Interviewer: A phenylalanine in a loop of the target, a nucleotide pyrophosphohydrolase, sits between the two chains of an antibody Fv.

The target sequence is: MESLNKILDTSFVAGLARDPKDVALKVGEESGELQSAILYNETMENVVNETSDIIISSVDCAFLYYRNKGFITKENFISLLEDSISKKVDKWYKKYVEDLE

The starting antibody is: VH: DVQLQESGPGLVKPSQSLSLTCSVTGYSITSGYYLSWIRQFPGNKLEWMGYIYSDGTKKFNPSLKSRFSITRDTSKNQFFLKLNSVTTEDTATYYCTRMSEDESGFNFWGQGTSVTVSS VL: DIQLTQTTSSLSASLGDRVTISCRASQDILKLLNWYQQKPDGTVKLLIYYASRLASGVPSRFTASGSGRDYSLAISNLEQEDIATYFCQQGLQLPATFGGGTKLEIK

This is the structural model for those sequences.
Amino acid sequence: MESLNKILDTSFVAGLARDPKDVALKVGEESGELQSAILYNETMENVVNETSDIIISSVDCAFLYYRNKGFITKENFISLLEDSISKKVDKWYKKYVEDLE
Amino acid sequence: DVQLQESGPGLVKPSQSLSLTCSVTGYSITSGYYLSWIRQFPGNKLEWMGYIYSDGTKKFNPSLKSRFSITRDTSKNQFFLKLNSVTTEDTATYYCTRMSEDESGFNFWGQGTSVTVSS
Amino acid sequence: DIQLTQTTSSLSASLGDRVTISCRASQDILKLLNWYQQKPDGTVKLLIYYASRLASGVPSRFTASGSGRDYSLAISNLEQEDIATYFCQQGLQLPATFGGGTKLEIK
């Protein structure tokens, strides 16, 4: 996916001289901004922008964390993340189907 | 063409410090790469010693504790190994290497330089 | 630290043969496994990265596969220049670690 690649390319440019804990705090901030956008009935554009900020900061945070622990590459991370998302969406779908029973 | 070449003394006495230079040609050492030192002991065992990333971030093998450091001189396009308080167990062939952000392997290696620690 | 075991330390084969070299990790390494060739003169080349991908300039007679803890390198149609020691290496977790090597000799 081109957007995920762009996020990771930008994460590489930002480098390793950043603390993953600080980026994790940024994820919390962006979550709060989405909650605020929903609670105050902000525009569709604002809601989409805050959703995007959560995605970007979460991906950057996780990638930076693993680069500090090893030699994970963009391609390795994309494969792991896509596999995880797929499995979690399948689990969520199954929960919905089971609730119909 | 990318080339890495190690240089330094081949013989060091116990308790002294080992210093080696890696001279890099064909790319700038500030250009988004991991630069590592890897050594090979007699008997072929390979040990990754540590890296310096293009932004100056460093990570070291815990087995070397505080004895090991990497520095660089970006104006000369070189990076350096220093290993303090050497013993005969530090006798090895020392390689400098590069890993790109696109490939997870050490895709460029110097020719290696043999270092003997002996009285 | 993640340990890599190459159970075969040495093997001998004839020109034109196919050989397989194994590497087992002490835990799942998520395909972050590389293979290197070290010639007798000490020269080291990356052959395979991310478990199965050929590095630049490596002949297609080199192939590799694996996932989880178990990985292998195969060399088809052996040539004299394939006399070398082959190492696996994991990059999932610092420190990066290497297998003990498999020395290939041609009969």

What surrounds that ring?

Designer: It is target Phe71, and it meets Tyr34, Trp48, Tyr51, Met99 and Phe106 of the heavy chain (HC), and Gly91, Leu94 and Ala96 of the light chain (LC). Residues without an HC or LC label belong to the target, and numbering is sequential along each chain. Every structure and outcome here is a computed prediction, with no experimental confirmation.

Interviewer: The first round tries HC Ser104Asp, in CDR-H3. What happens?

Designer: The modelled interface deteriorates. Serine only grazes Phe71, Thr73 and Asn76, whereas aspartate hydrogen bonds to Thr73 and rests against Asn76. Other contacts appear too, although HC Lys59 loses its bond to Asn68. Partly burying a charge may cost more than these gains repay. The starting design remains the current lead.

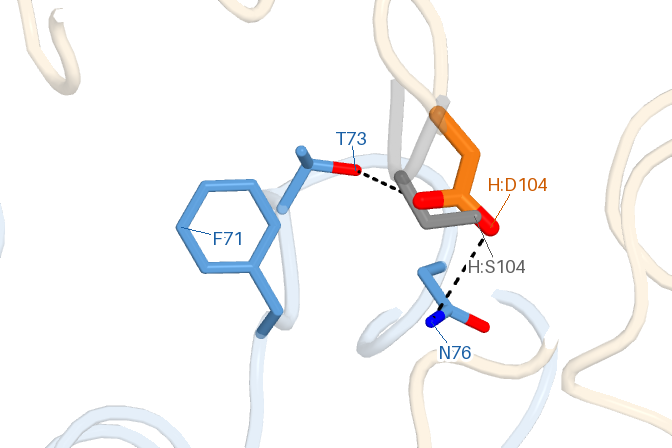
HC Ser104Asp is shown with the old binder laid onto the new pose, the old side chain gray, the new one orange, and target Phe71, Thr73 and Asn76 blue. Dashes in these pictures mark polar contacts in a single prediction; only those that persist from model to model count as bonds in the text.

Interviewer: And HC Ser100Thr, in the same loop?

Designer: It is predicted to be neutral. Neither side chain stays in contact with the target, and the current lead stands.

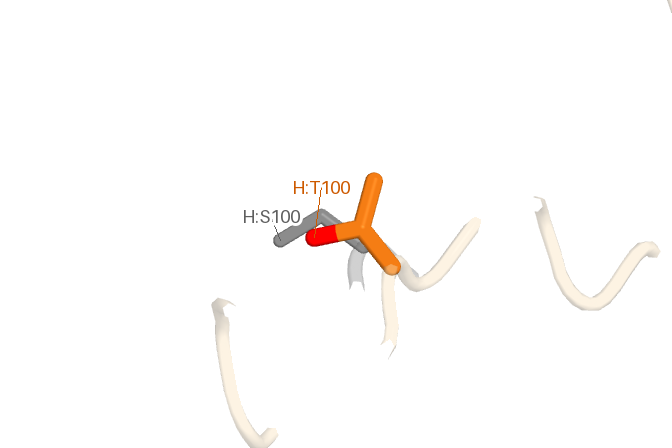
HC Ser100Thr has no target residue near enough to draw.

Interviewer: What about LC Tyr50His, in CDR-L2?

Designer: The mutation is predicted to be tolerated, without benefit, and is not kept. Both rings lie against Asn76. Histidine adds a hydrogen bond to it, as does the backbone of LC Leu30, but such bonds may merely replace ones made with water.

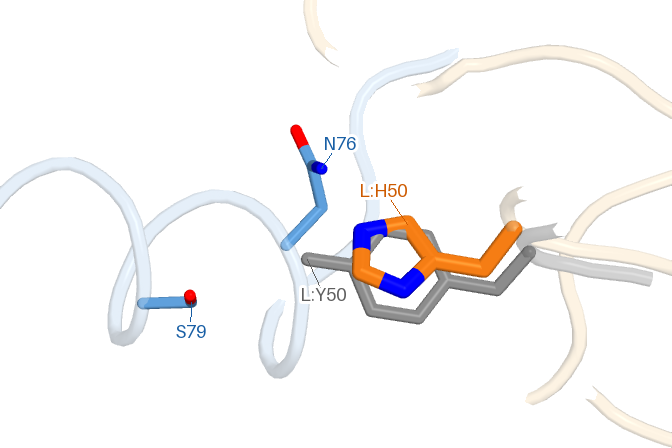
LC Tyr50His appears beside target Asn76 and Ser79.

Interviewer: How does LC Leu94Phe fare, in CDR-L3?

Designer: Predicted binding is essentially unchanged, so leucine stays. Both residues cover Lys69, Gly70 and Phe71, and phenylalanine also reaches Asn68. The backbone-to-backbone bond with Lys69 survives, which may explain why this swap matters so little.

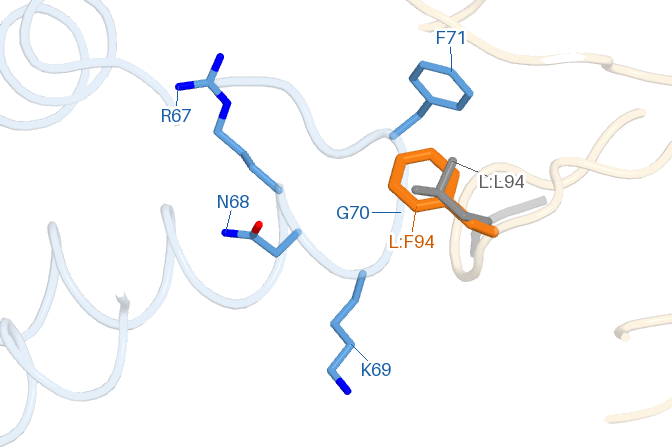
LC Leu94Phe is drawn with target Arg67 through Phe71.

Interviewer: What does HC Tyr53Arg do in CDR-H2?

Designer: It is predicted to diminish binding and is dropped. Tyrosine leans on Leu16 and hydrogen bonds to Arg67. The arginine variant cannot be placed reliably, so its contacts are unknown, but a positive charge plausibly sits poorly beside a leucine and another arginine.

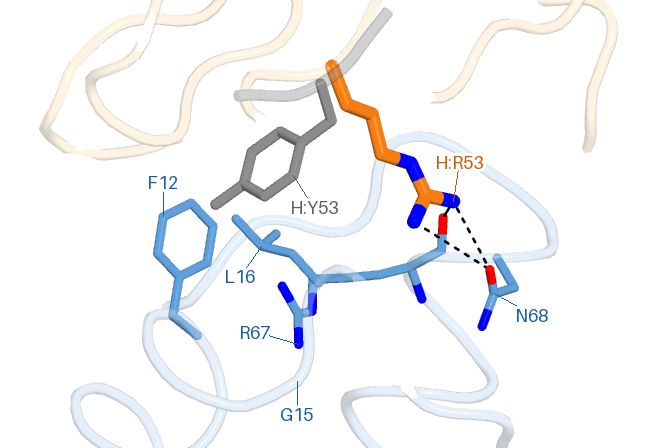
HC Tyr53Arg is shown with target Phe12, Gly15, Leu16, Arg67 and Asn68.

Interviewer: What comes of HC Met99Phe/LC Gln93Asn, in the two CDR3 loops?

Designer: The modelled interface holds level, and neither mutation is retained. Phenylalanine keeps methionine's contact with Phe71 and adds Thr73, which HC Glu101 and HC Ser104 also engage. LC position 93 only skims Lys69 and Gly70 either way. The extra contacts bring no evident return.

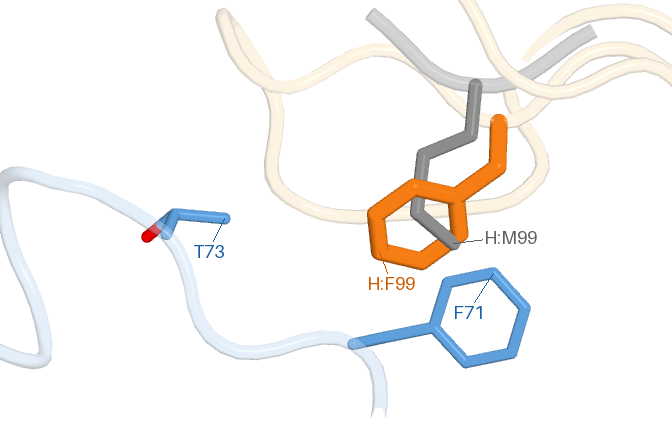
HC Met99Phe appears with target Phe71 and Thr73.

Interviewer: And HC Met99Ile/Ser100Thr?

Designer: This pair is predicted to be advantageous and becomes the current lead. Isoleucine touches Thr73 as well as Phe71, while threonine makes no lasting contact. HC Tyr53 gains a bond to the Phe12 backbone and, with HC Asp55, meets Gly15, although polar links to Arg67, Asn68 and Glu75 are lost. Threonine alone is neutral, which points to isoleucine or the combination. Since phenylalanine also reaches Thr73, a branched shape may matter more than that contact.

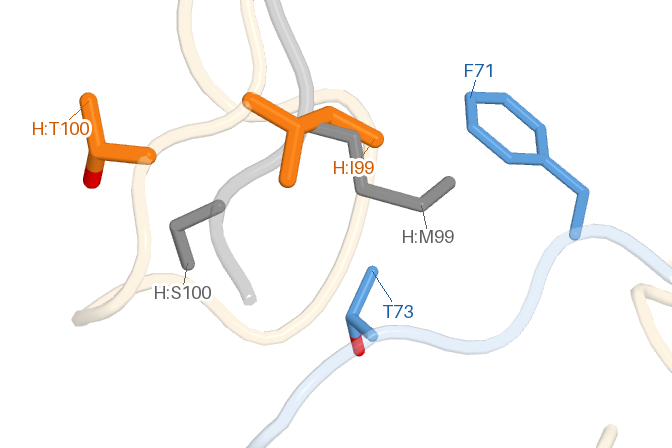
HC Met99Ile/Ser100Thr is shown with target Phe71 and Thr73, the old binder overlaid on the new pose.

Interviewer: How about LC Tyr49Phe/Gly91Asn, in the framework and CDR-L3?

Designer: That is expected to be a weaker binder and is set aside. Without its hydroxyl, LC position 49 keeps Glu75 but loses Asn76. Asparagine preserves glycine's backbone bond to Phe71 and presses against that residue, while LC Tyr50 loses its backbone bond to Asn76. Either mutation could be responsible.

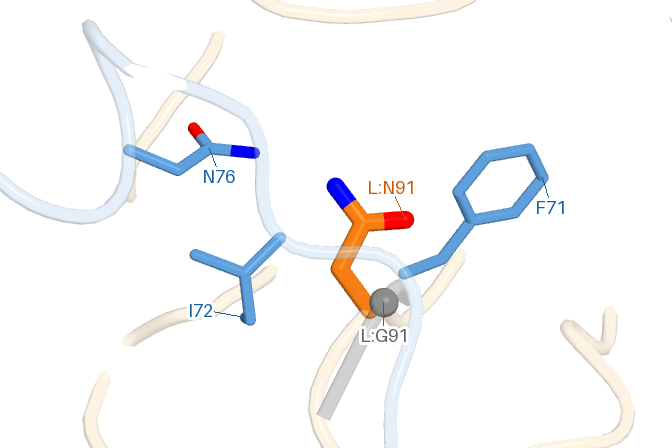
LC Gly91Asn is drawn beside target Phe71, Ile72 and Asn76.

Interviewer: What happens with LC Asn34Met, in CDR-L1?

Designer: The modelled interface improves, and methionine joins the current lead. Asparagine hydrogen bonds to Asn76, which methionine hardly reaches. Across the interface, however, HC Tyr34 gains contact with Leu16 and a bond to Arg67, while HC Asp55 leaves Gly15. The benefit may be indirect, with a flexible nonpolar side chain letting the target settle differently.

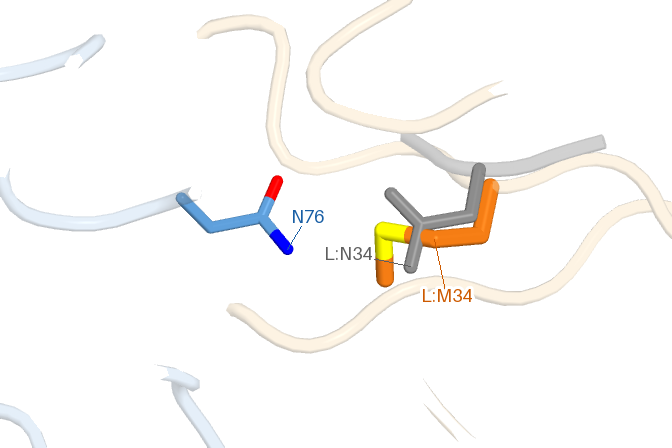
LC Asn34Met appears near target Asn76.

Interviewer: And LC Gly91Glu?

Designer: It is predicted to be severely damaging, so glycine stays. Glutamate contacts Phe71 and hydrogen bonds to Thr73 and Asn76, but glycine's backbone bond to Phe71 is gone, as are the backbone bonds from HC Ser104 to Thr73 and Asn76. It probably displaces existing partners while forcing a charge into a tight space.

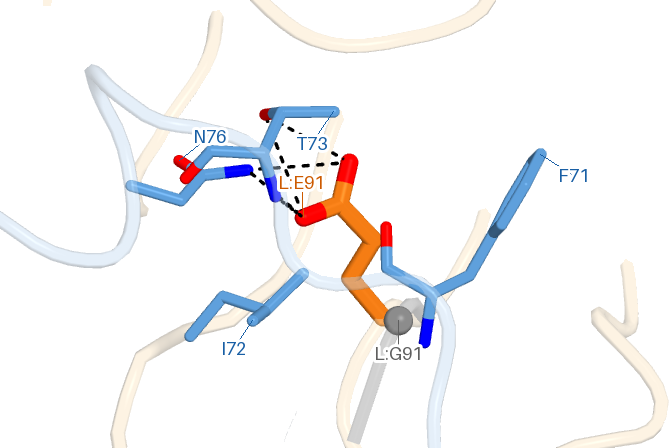
LC Gly91Glu is shown among target Phe71, Ile72, Thr73 and Asn76.

Interviewer: What about HC Tyr34Ser/Ser104Leu, in CDR-H1 and CDR-H3?

Designer: The pair is predicted to diminish binding sharply and is discarded. In the current lead, HC Tyr34 spans Phe12, Leu16 and Phe71 and bonds to Arg67, while HC Ser104 lies against Glu75 and makes its backbone bonds. No trustworthy pose emerges for the variant. Losing the ring or adding bulk at the serine could each hurt.

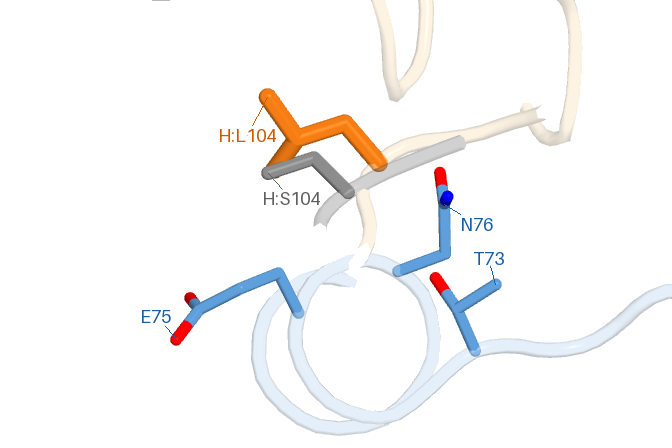
HC Ser104Leu is drawn with target Thr73, Glu75 and Asn76.

Interviewer: How does HC Asp55Met/Ile99Trp turn out?

Designer: A much weaker binder is expected, and the current lead stays. The CDR-H2 aspartate hydrogen bonds to the backbone of Leu16 and Ala17, a job methionine does poorly. Tryptophan may overfill isoleucine's place beside Phe71 and Thr73. Both are inferences, since the new pose is uncertain.

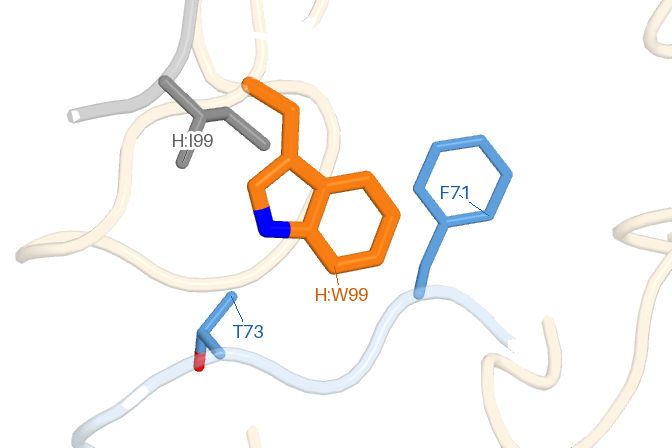
HC Ile99Trp appears beside target Phe71 and Thr73.

Interviewer: And HC Tyr34Leu/Tyr51Trp, in CDR-H1 and CDR-H2?

Designer: The modelled interface deteriorates greatly, so both tyrosines stay. Leucine maintains none of the contacts of HC Tyr34. Tryptophan keeps Phe71 but gives up Leu16, and bonds to Ala17 and Asn68 disappear elsewhere. LC Met34 and LC Gln89 now touch Phe71, suggesting that more packing there cannot replace the wider network.

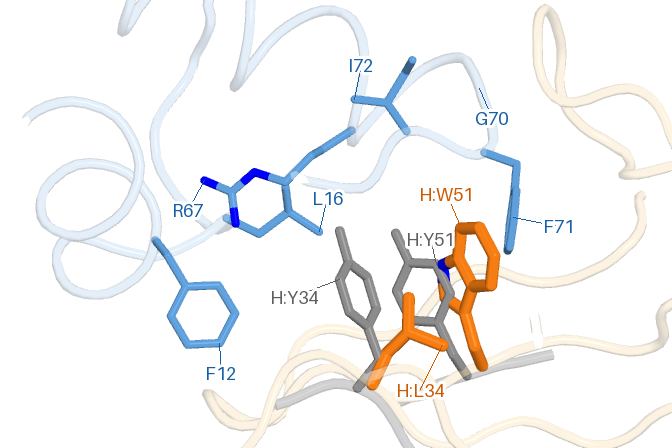
HC Tyr34Leu/Tyr51Trp is shown with target residues including Phe12, Leu16, Arg67 and Phe71.

Interviewer: What does HC Tyr33Trp/LC Tyr49His do?

Designer: It is predicted to be strongly deleterious and is not kept. In CDR-H1, tryptophan rests on Phe12, which tyrosine only brushes. Histidine trades packing against Glu75 and Asn76 for a hydrogen bond to Asn76, and HC Ser104 loses its hold on Thr73 and Glu75. Poorer coverage of that helix may be the cause, but the mutations are not tested separately.

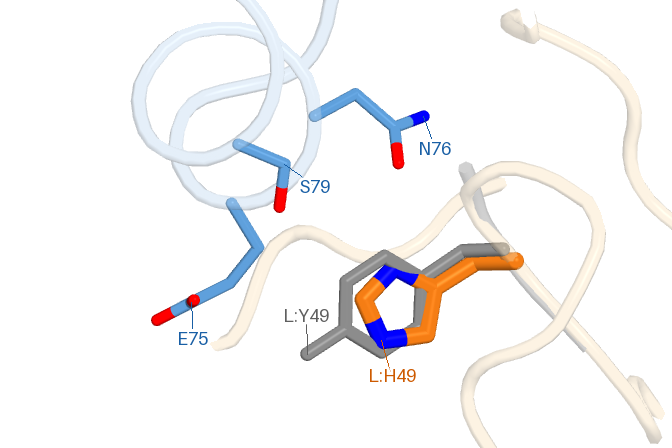
LC Tyr49His is drawn with target Glu75, Asn76 and Ser79.

Interviewer: How about LC Tyr49Asn/Tyr50Phe?

Designer: Predicted binding falls steeply, and the pair is dropped. LC Tyr49 covers Glu75 and Asn76, while LC Tyr50 lies along Ser79, Leu80 and Asp83 and hydrogen bonds to Asp83. The variant's placement is unreliable, but removing one ring and the other's hydroxyl plausibly loosens the grip on this helix.

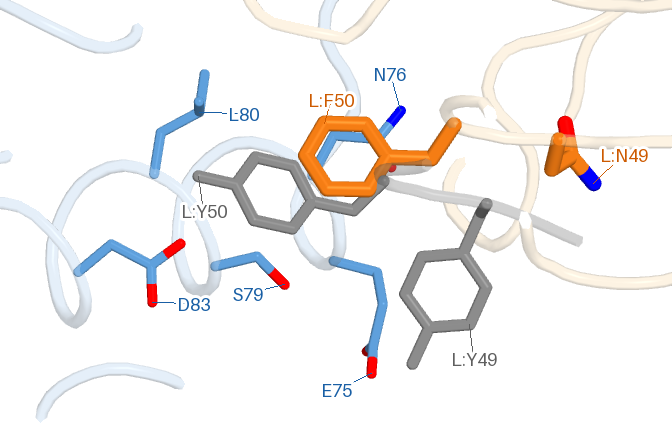
LC Tyr49Asn/Tyr50Phe appears with target Glu75, Asn76, Ser79, Leu80 and Asp83.

Interviewer: What comes of HC Ser31Asn/Tyr53Phe, in CDR-H1 and CDR-H2?

Designer: Together they are predicted to boost binding, and both enter the current lead. Asparagine settles against Val13, which serine scarcely reaches. Phenylalanine gives up tyrosine's bond to the Phe12 backbone, keeps packing against Phe12, Gly15 and Leu16, and adds Arg67. LC Leu32 also gains Tyr66. A plain ring seems to suit this largely nonpolar patch, though neither mutation can be credited alone.

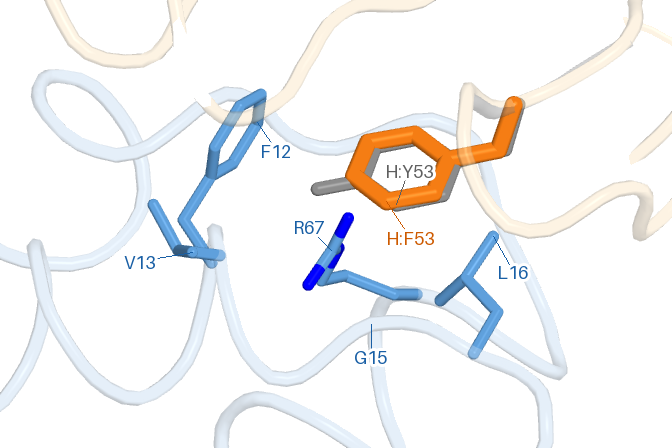
HC Tyr53Phe is shown with target Phe12, Val13, Gly15, Leu16 and Arg67.

Interviewer: And HC Phe53Leu/Gly105Ser, in CDR-H2 and CDR-H3?

Designer: This round is predicted to be highly damaging, leaving the current lead unchanged. Leucine retains only Leu16, and serine loses glycine's faint touch on Thr73. HC Tyr34 and HC Tyr51 both leave Leu16, and HC Ser104 loses its bond to Thr73. Leucine may be too small, or serine may restrict a loop shape that glycine allows.

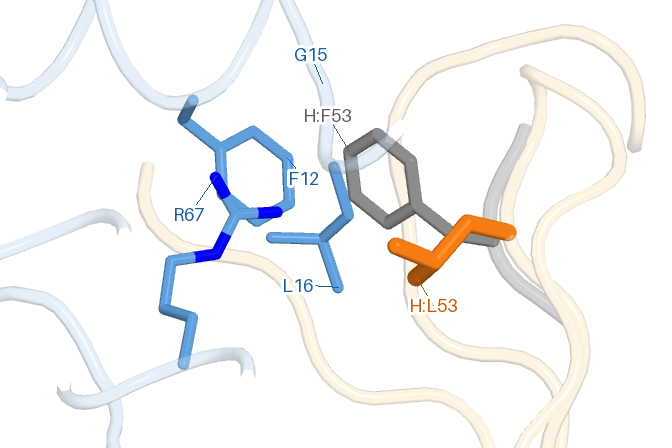
HC Phe53Leu is drawn with target Phe12, Gly15, Leu16 and Arg67.

Interviewer: Which design is best overall?

Designer: The one carrying HC Ser31Asn/Tyr53Phe/Met99Ile/Ser100Thr and LC Asn34Met. It is expected to be a much stronger binder than the start, and its interface is modelled with confidence.

Its sequence is: VH: DVQLQESGPGLVKPSQSLSLTCSVTGYSITNGYYLSWIRQFPGNKLEWMGYIFSDGTKKFNPSLKSRFSITRDTSKNQFFLKLNSVTTEDTATYYCTRITEDESGFNFWGQGTSVTVSS VL: DIQLTQTTSSLSASLGDRVTISCRASQDILKLLMWYQQKPDGTVKLLIYYASRLASGVPSRFTASGSGRDYSLAISNLEQEDIATYFCQQGLQLPATFGGGTKLEIK

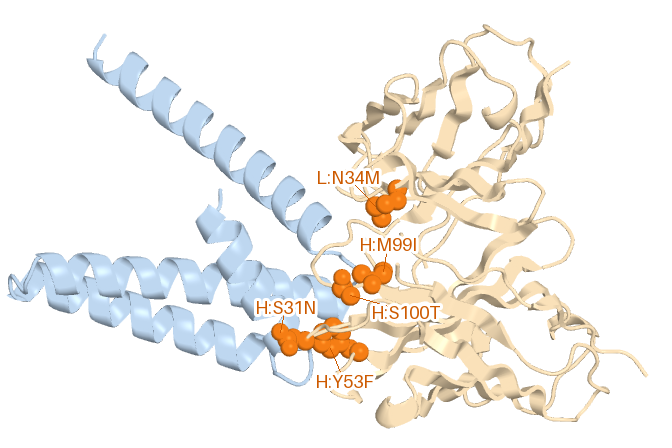
The whole final complex shows the target in pale blue, the binder in pale orange, and side chains that differ from the start as orange spheres.

Interviewer: So what does this target want from a binder?

Designer: The predictions favor a hydrophobic enclosure for Phe71, built from HC Tyr34, HC Tyr51, HC Phe106, branched HC Ile99 and small LC Ala96. Backbone bonds from LC Gly91, LC Leu94 and HC Ser104 secure the surrounding loop.

On one side, they favor aromatic rings at HC positions 34 and 53 over Phe12 and Leu16, with HC Asp55 bonding to the neighboring backbone. On the other, they favor LC Tyr49 and LC Tyr50 along the helix from Glu75 to Asp83, with positive LC Lys31 and LC Arg53 pairing with Asp83 and Glu82, respectively. Methionine is preferred to asparagine at LC position 34, despite little direct contact.

They disfavor acidic side chains at LC position 91 and HC position 104, and arginine at HC position 53. Paired mutations also caution against replacing the interface rings with smaller side chains. Above all, the predictions favor preserving this network over adding contacts that displace it.